Side-chain swaps in a minibinder against a Cellvibrionaceae LysM protein

A strand leucine, accompanied by valines and charged side chains, marked the site studied on the target, peptidoglycan-binding LysM from Cellvibrionaceae. The binder was a helical protein of 66 residues. All structures and outcomes were computed from models of the interface, and none was measured.

Target sequence, possibly a single domain: MLEFSIKPRLCVLSAGEEVCRDTLEVRWSADRARSLCLYRADDDQPLRCWEQATKGSFNFELSARATTRFQLREQGAGEPLGQQDFRVVHEERKYRHPRRNPWSFF

Starting binder: PYYYERYLRELERIAELLERQFGEFDFELIREYFYRKIYRYFDDERELEEVFERFERRYRRRRRRQ

A model of the two together, with the target as the first chain:
Amino acid sequence: MLEFSIKPRLCVLSAGEEVCRDTLEVRWSADRARSLCLYRADDDQPLRCWEQATKGSFNFELSARATTRFQLREQGAGEPLGQQDFRVVHEERKYRHPRRNPWSFF
Amino acid sequence: PYYYERYLRELERIAELLERQFGEFDFELIREYFYRKIYRYFDDERELEEVFERFERRYRRRRRRQ
């Protein structure tokens, strides 16, 4: 059994914003020691690897213009052990003429 | 209160965007986003929970009518 999470996993871009910038916290745990790496699904270079570990954590700065898929892959395996998406949604431009940050009421 | 309703409408809007773009969503995904973005504007975490629970009930009710 493998547990795999990322935080945050949703970004809502307001009109005029094109890039999500955030620090992603990745955590994983397994019921046995594993040697695995974290990848973006479309990138051959791993972000971080662990050797003979039962758990791991990793924080990194993410800049994303669209939904980005992350995978945990065991070394030498063809299929990922776990998968998580950082989801990006875009607000429509002319919708209600919103302020840049709809959560700001000051 | 009036600003309570504004939060509810924005949460519903986010849910609609997620459904439109991905075909489905998990309420927990929106809860994590909501709590992370606006917890500092509430005096009490229970207020946050009430807003989210009302959103979830209203949105589920809308979905059943579709």
């Amino acid at each position: 059994m493998l547990e795999f999470s990322i935080k945050p996993r949703l970004c809502v871009l307001s009109a005029g914003e094109e890039v999500c910038r955030d620090t992603l916290e990745v955590r994983w745990s397994a019921d046995r020691a594993r040697s695995l790496c974290l990848y973006r699904a479309d990138d051959d270079q791993p972000l971080r690897c662990w050797e003979q570990a039962t758990k791991g954590s990793f924080n990194f700065e993410l800049s994303a213009r669209a939904t980005t898929r992350f995978q945990l892959r065991e070394q030498g395996a063809g299929e990922p052990l776990g998968q998580q998406d950082f989801r990006v949604v875009h607000e429509e431009r002319k919708y209600r003429h919103p302020r840049r940050n709809p959560w700001s009421f000051f | 209160p009036y600003y309570y309703e504004r939060y509810l409408r924005e949460l519903e809007r986010i849910a609609e965007l997620l459904e439109r773009q991905f075909g489905e969503f998990d309420f927990e995904l929106i809860r994590e986003y909501f709590y992370r973005k606006i917890y500092r504007y509430f005096d009490d975490e229970r207020e946050l929970e009430e807003v989210f629970e009302r959103f979830e009930r209203r949105y589920r009710r809308r979905r059943r009518r579709q």

Step 1 applied Y7N+Y33L to the starting binder, whose Y7 lay against target W103 and F105, and Y33 against target L10 and V12. The variant was predicted to be a far weaker binder and was dropped. It could not be placed reliably on the target. Lost aromatic packing was a plausible cause, though the two swaps were not separated.

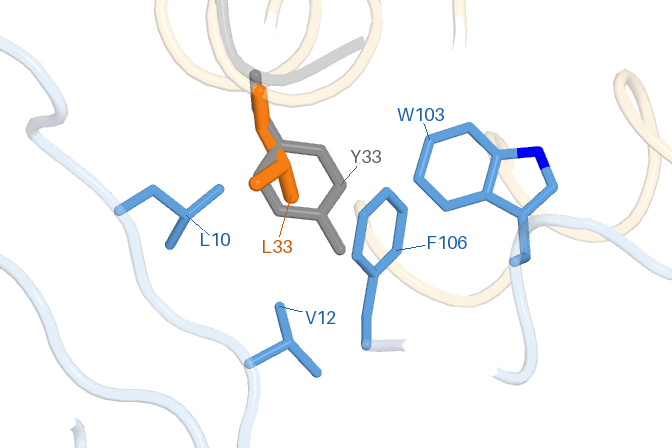
Y33L with target L10, V12, W103 and F106, showing the old side chain in gray, the new one in orange and target residues in blue. Each close-up shows one of several predicted models, with close polar atoms joined by dashes; the discussion ignores those that don't recur across predictions.

Step 2 made the swap L8I in helix 1, where the leucine had no consistent contact with the target. All told, the variant was predicted to bind more strongly, and it became the current lead. The isoleucine made no consistent contact either, so the contacts did not explain the gain.

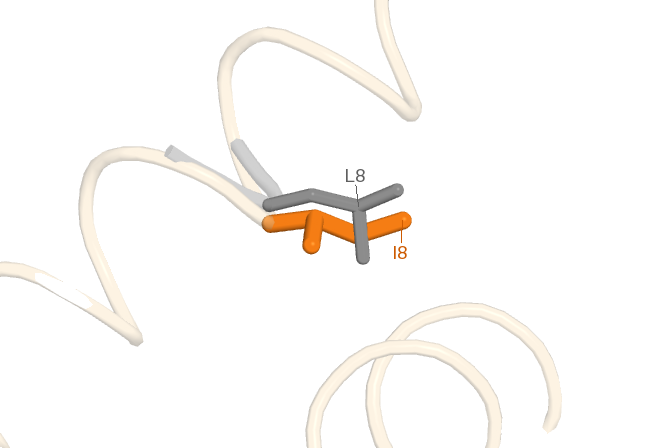
L8I, with no target residue near enough to draw.

Step 3 tested E28D in helix 2, where the glutamate only grazed target R9. When it was introduced into the current lead, predicted binding held steady, and the swap was not kept. The aspartate also grazed R9, while binder L17 gained packing on target V89. Side-chain length probably mattered little at so peripheral a position.

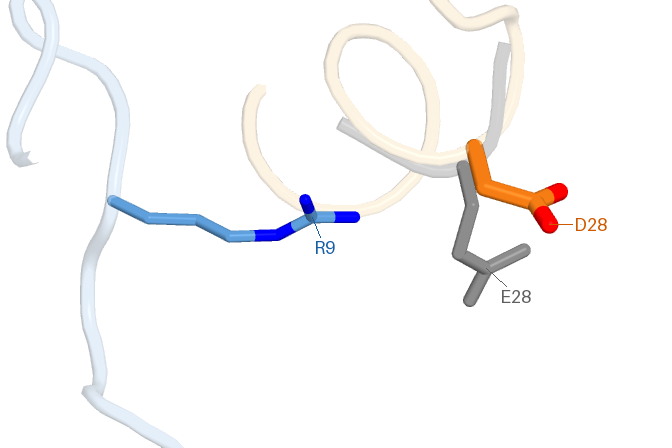
E28D beside target R9.

Step 4 combined I14V+R36F. Binder I14 had rested on target V12 and W103, while R36 lay against target P8 and formed a salt bridge with target D22. With these swaps, the modelled binder appeared to bind far less tightly, and both were discarded. V14 kept only V12, and F36 met target K7 and P8 without the salt bridge. The binder shifted, gaining contacts through Q21 but losing others with target W103 and F105. Reduced hydrophobic bulk, the missing charge pair or both may have been responsible.

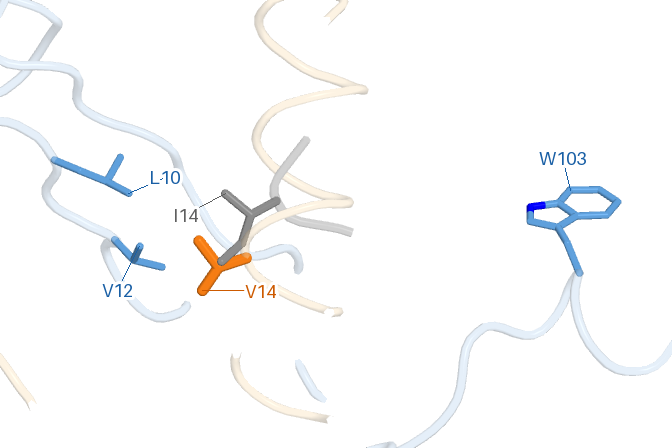
I14V with target L10, V12 and W103.

Step 5 introduced E10R+F22L+L29V. Binder E10 had touched target P102 and W103 and sat near the like-charged target E91. Binder F22 lay on target T67 and R87, and binder L29 on target R9 and L10. The variant was predicted to be a stronger binder and became the current lead, carrying L8I with it. R10 now formed a salt bridge with target E91, L22 covered target R87 and V89, and V29 added target R87 to its contacts. The binder shifted, giving up contacts with target W103 and F105, while its L17 and Q21 reached target V89 and its L18 reached target R87. Turning repulsion into attraction and fitting smaller side chains against the strands could both have helped, but no swap was isolated.

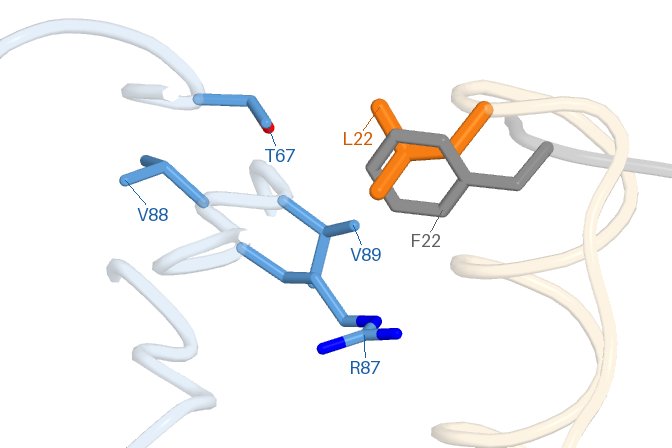
F22L with target T67, R87, V88 and V89.

Step 6 paired Y7V+Y33K. Binder Y7 no longer touched the target consistently, whereas Y33 still covered target L10 and V12. Overall, the variant was predicted to bind far more weakly and was rejected. No dependable binding geometry emerged. A charged lysine facing hydrophobic residues seemed the likelier cause.

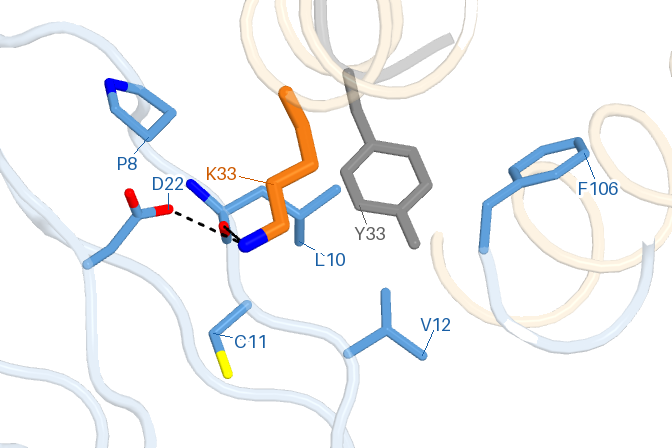
Y33K with target P8, L10, V12 and D22.

Step 7 tried R64A in helix 3, where the arginine had no regular target partner. When it entered the current lead, computed binding stayed about the same, and the swap was set aside. The alanine likewise had no partner, consistent with a position outside the interface.

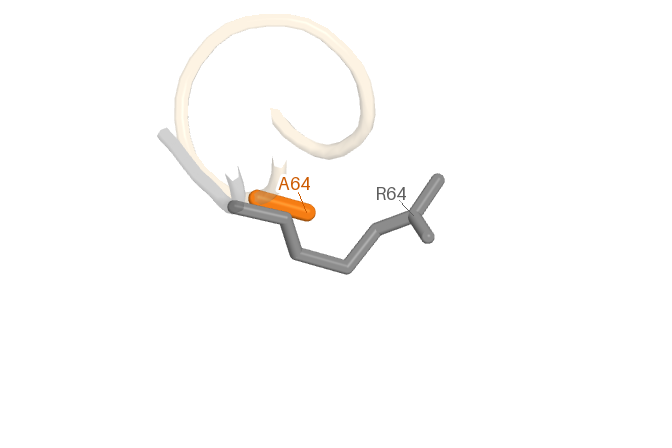
R64A, with no target residue in drawing range.

Step 8 reversed a charge with R20E in helix 1, where the arginine had formed a salt bridge with target E92. With this swap, the binder appeared to bind about as tightly in the model, and the current lead was retained. The glutamate paired with target R99 instead, so one salt bridge may have compensated for the other.

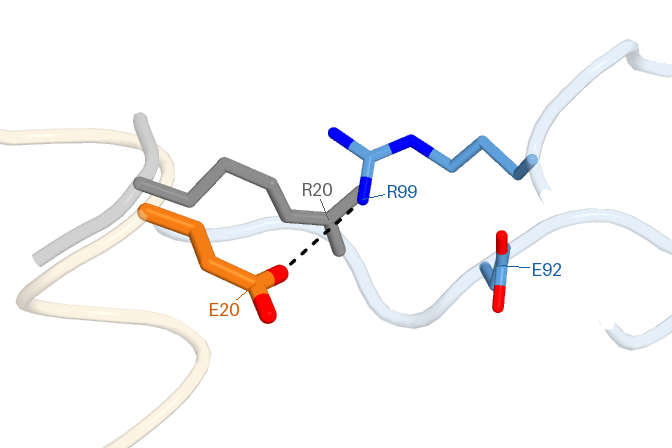
R20E with target E92 and R99.

Step 9 placed V29Q+Y33F in helix 2. Binder V29 had contacted target R9, L10 and R87, and Y33 had covered target L10 and V12. Relative to the current lead, the variant was predicted to be a much weaker binder and was dropped. Both new residues kept those partners, and Q29 added hydrogen bonds to target R87 and the R9 backbone, but binder L18 lost its contact with R87. The cost may have come from burying a larger polar side chain or from removing the tyrosine hydroxyl.

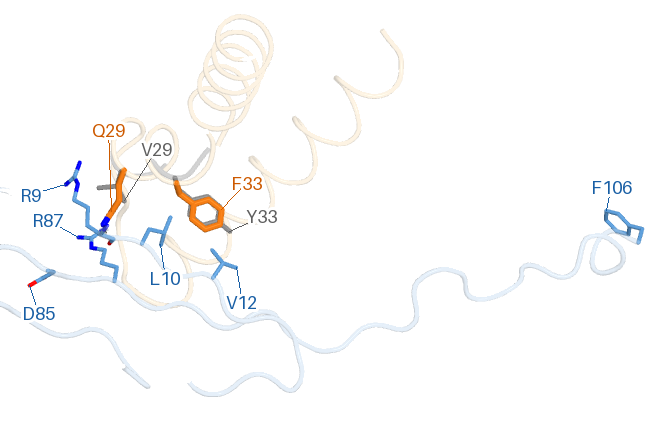
V29Q+Y33F with target R9, L10, V12 and R87.

Step 10 tested E24D+I38E. In a binder loop, E24 had leaned on target R87 and formed a salt bridge with it, close to the like-charged target D85. Binder I38 had no lasting target contact. On balance, the variant was predicted to bind no differently and was not adopted. D24 lost R87 but stayed near D85, E38 found no partner, and binder L17 gained target H90. That salt bridge therefore seemed dispensable.

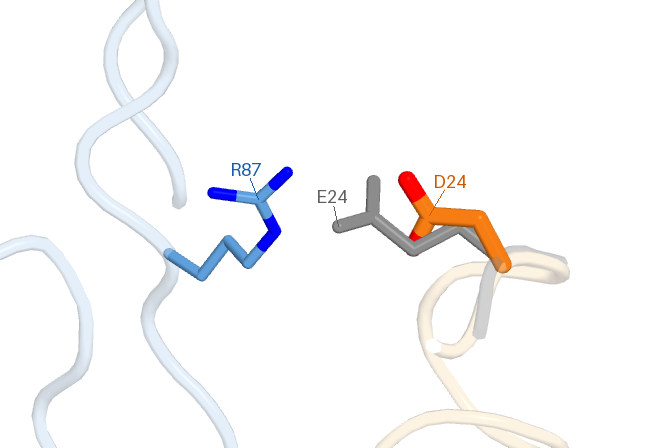
E24D beside target R87.

Step 11 combined E28D+V29Y+K37Y. Binder E28 had brushed target R9, V29 sat against target R9, L10 and R87, and K37 had no regular partner. When these swaps entered the current lead, predicted binding declined sharply, and none was kept. D28 still brushed R9, Y29 kept its packing and hydrogen-bonded to target R87, and Y37 hydrogen-bonded to target D22. Binder L18 again lost R87. As in step 9, a larger residue at position 29 may have crowded this packing.

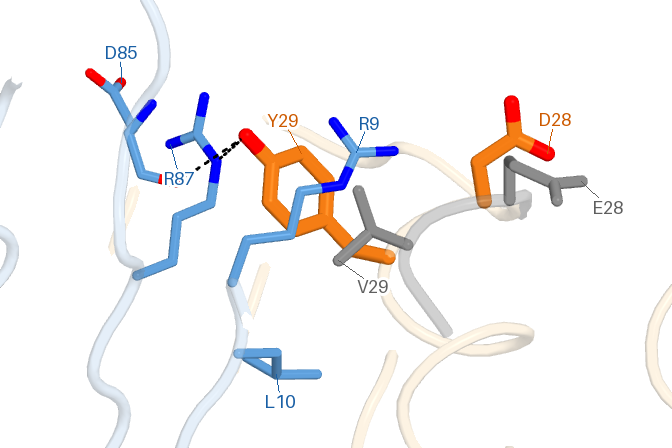
V29Y+E28D with target R9, L10, D85 and R87.

Step 12 examined Y33K alone, replacing the ring that covered target L10 and V12. With this swap, the modelled binder appeared to bind far less tightly, so the tyrosine stayed. K33 touched target P8 and L10 and formed a salt bridge with target D22. The binder shifted, and its I14, L18 and Q21 lost packing on target V12, R87 and H90, respectively. A new charge pair apparently could not replace the aromatic cover.

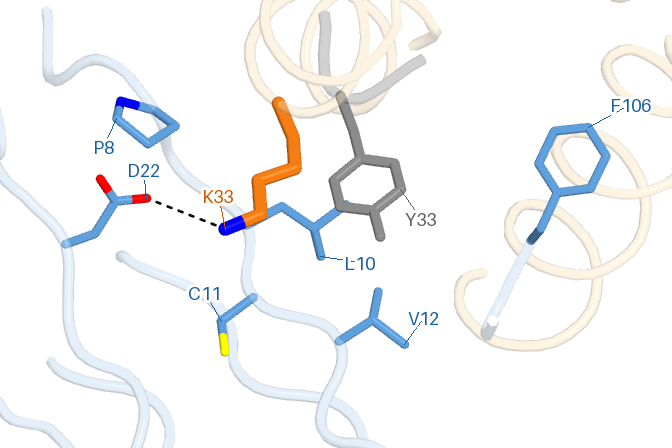
Y33K among target P8, L10, V12 and D22.

Step 13 paired Y7Q+L22N. Binder Y7 lacked a consistent contact, while L22 rested on target R87 and V89. This version of the current lead was predicted to be a far weaker binder and was discarded. Q7 remained unengaged, N22 hydrogen-bonded to target T67 and made a backbone hydrogen bond with target R87, and binder V29 lost R87. Polar bonds were probably a poor substitute for the leucine's packing, although Y7Q could have contributed.

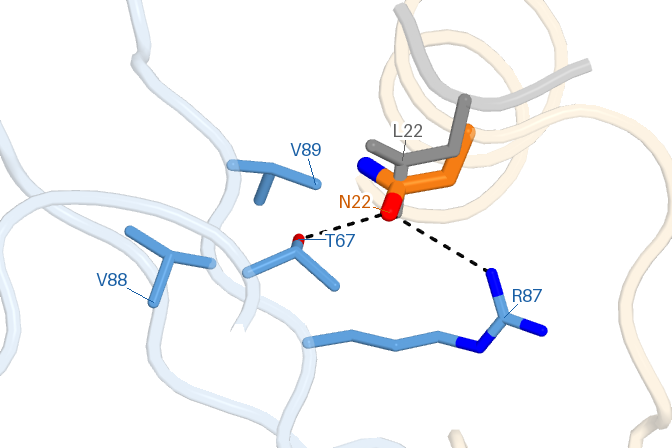
L22N with target T67, R87, V88 and V89.

Step 14 introduced I38A+R64A at positions in helices 2 and 3 that had no stable target contact. Altogether, the variant was predicted to bind more strongly, and it became the current lead. Neither alanine engaged the target, leaving the gain unexplained by contacts. Since R64A alone had been neutral, I38A probably mattered, by itself or in combination.

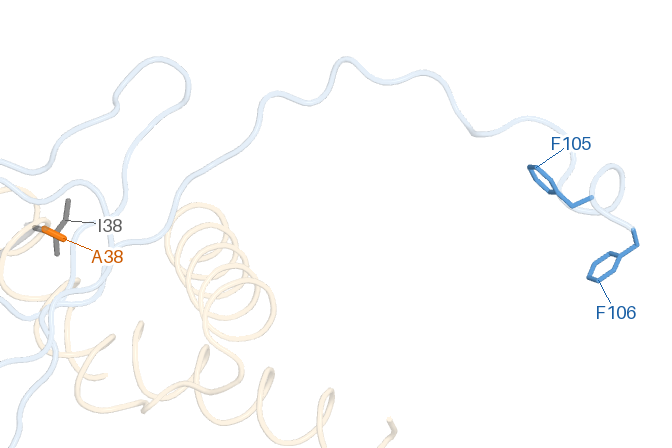
I38A with target F105 and F106.

Step 15 tested Q21L+L22S+E32D. Binder Q21 had lain against target V89 and H90 and hydrogen-bonded to the H90 backbone. Binder L22 covered target R87 and V89, and E32 formed a salt bridge with target R9. When the swaps were introduced, computed binding declined steeply, and they were rejected. No reliable placement was found. A lost hydrogen bond, reduced hydrophobic surface and a shorter acidic side chain were all possible causes.

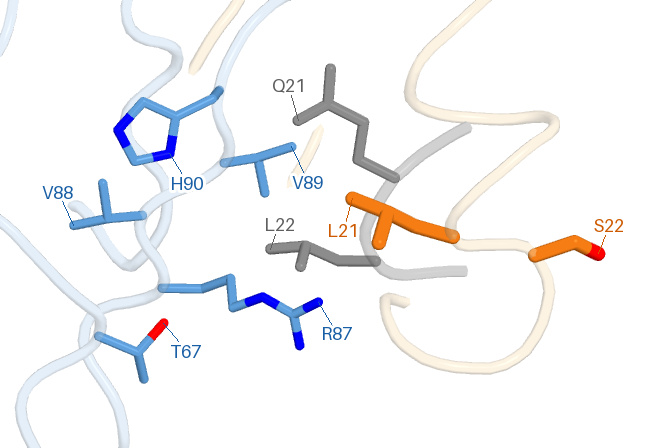
Q21L+L22S with target T67, R87, V89 and H90.

Step 16 combined Y33K+D43E. Binder Y33 had covered target L10 and V12, while D43, in a binder loop, had no regular partner. With this pair, the binder appeared to bind much less tightly in the model, and the current lead stood. K33 hydrogen-bonded to the target L10 backbone, paired with target D22 and touched target F106, while E43 stayed unengaged. Binder L18 and V29 both lost target R87. Given step 12, replacing the tyrosine was the likely cause.

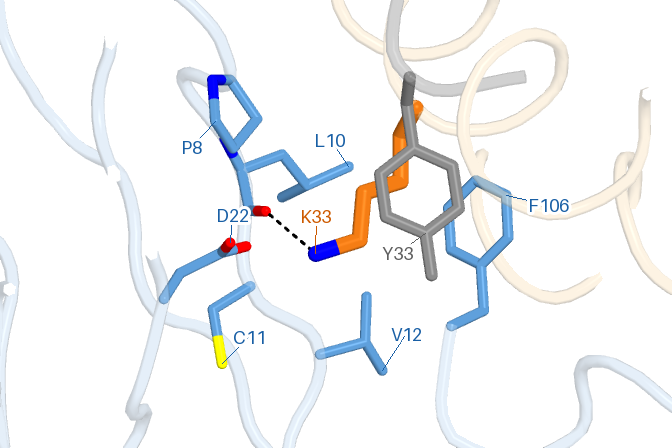
Y33K with target L10, V12, D22 and F106.

The best design overall came from step 14 and carried L8I+E10R+F22L+L29V+I38A+R64A. It was predicted to bind far more strongly than the starting binder, through a confidently modelled interface.

Final binder: PYYYERYIRRLERIAELLERQLGEFDFEVIREYFYRKAYRYFDDERELEEVFERFERRYRRRRARQ

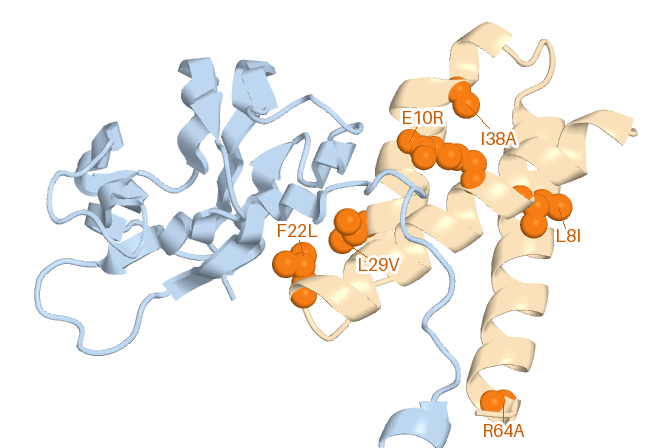
The final complex, with the target in pale blue, the binder in pale orange and side chains that differ from the start as orange spheres.

The predictions favored hydrophobic cover for target L10, V12, V89 and R87, supplied by binder I14, L17, L18, L22, V29 and Y33. Tyrosine at position 33 had the clearest support, while the case for leucine at 22 and a compact nonpolar residue at 29 rested on combined swaps. Around this core, the favored design used Q21 to hydrogen-bond to the target H90 backbone, and paired binder R10, R20, E32 and R36 with target E91, E92, R9 and D22, respectively, although position 20 tolerated charge reversal. Isoleucine at 8 and probably alanine at 38 were favored without direct contacts. The predictions argued against lysine at 33 and, less directly, against other replacements there, polar residues at 22, large polar residues at 29, and trimming I14 while removing the R36 charge. New hydrogen bonds or salt bridges did not rescue predicted binding in variants that lost core packing.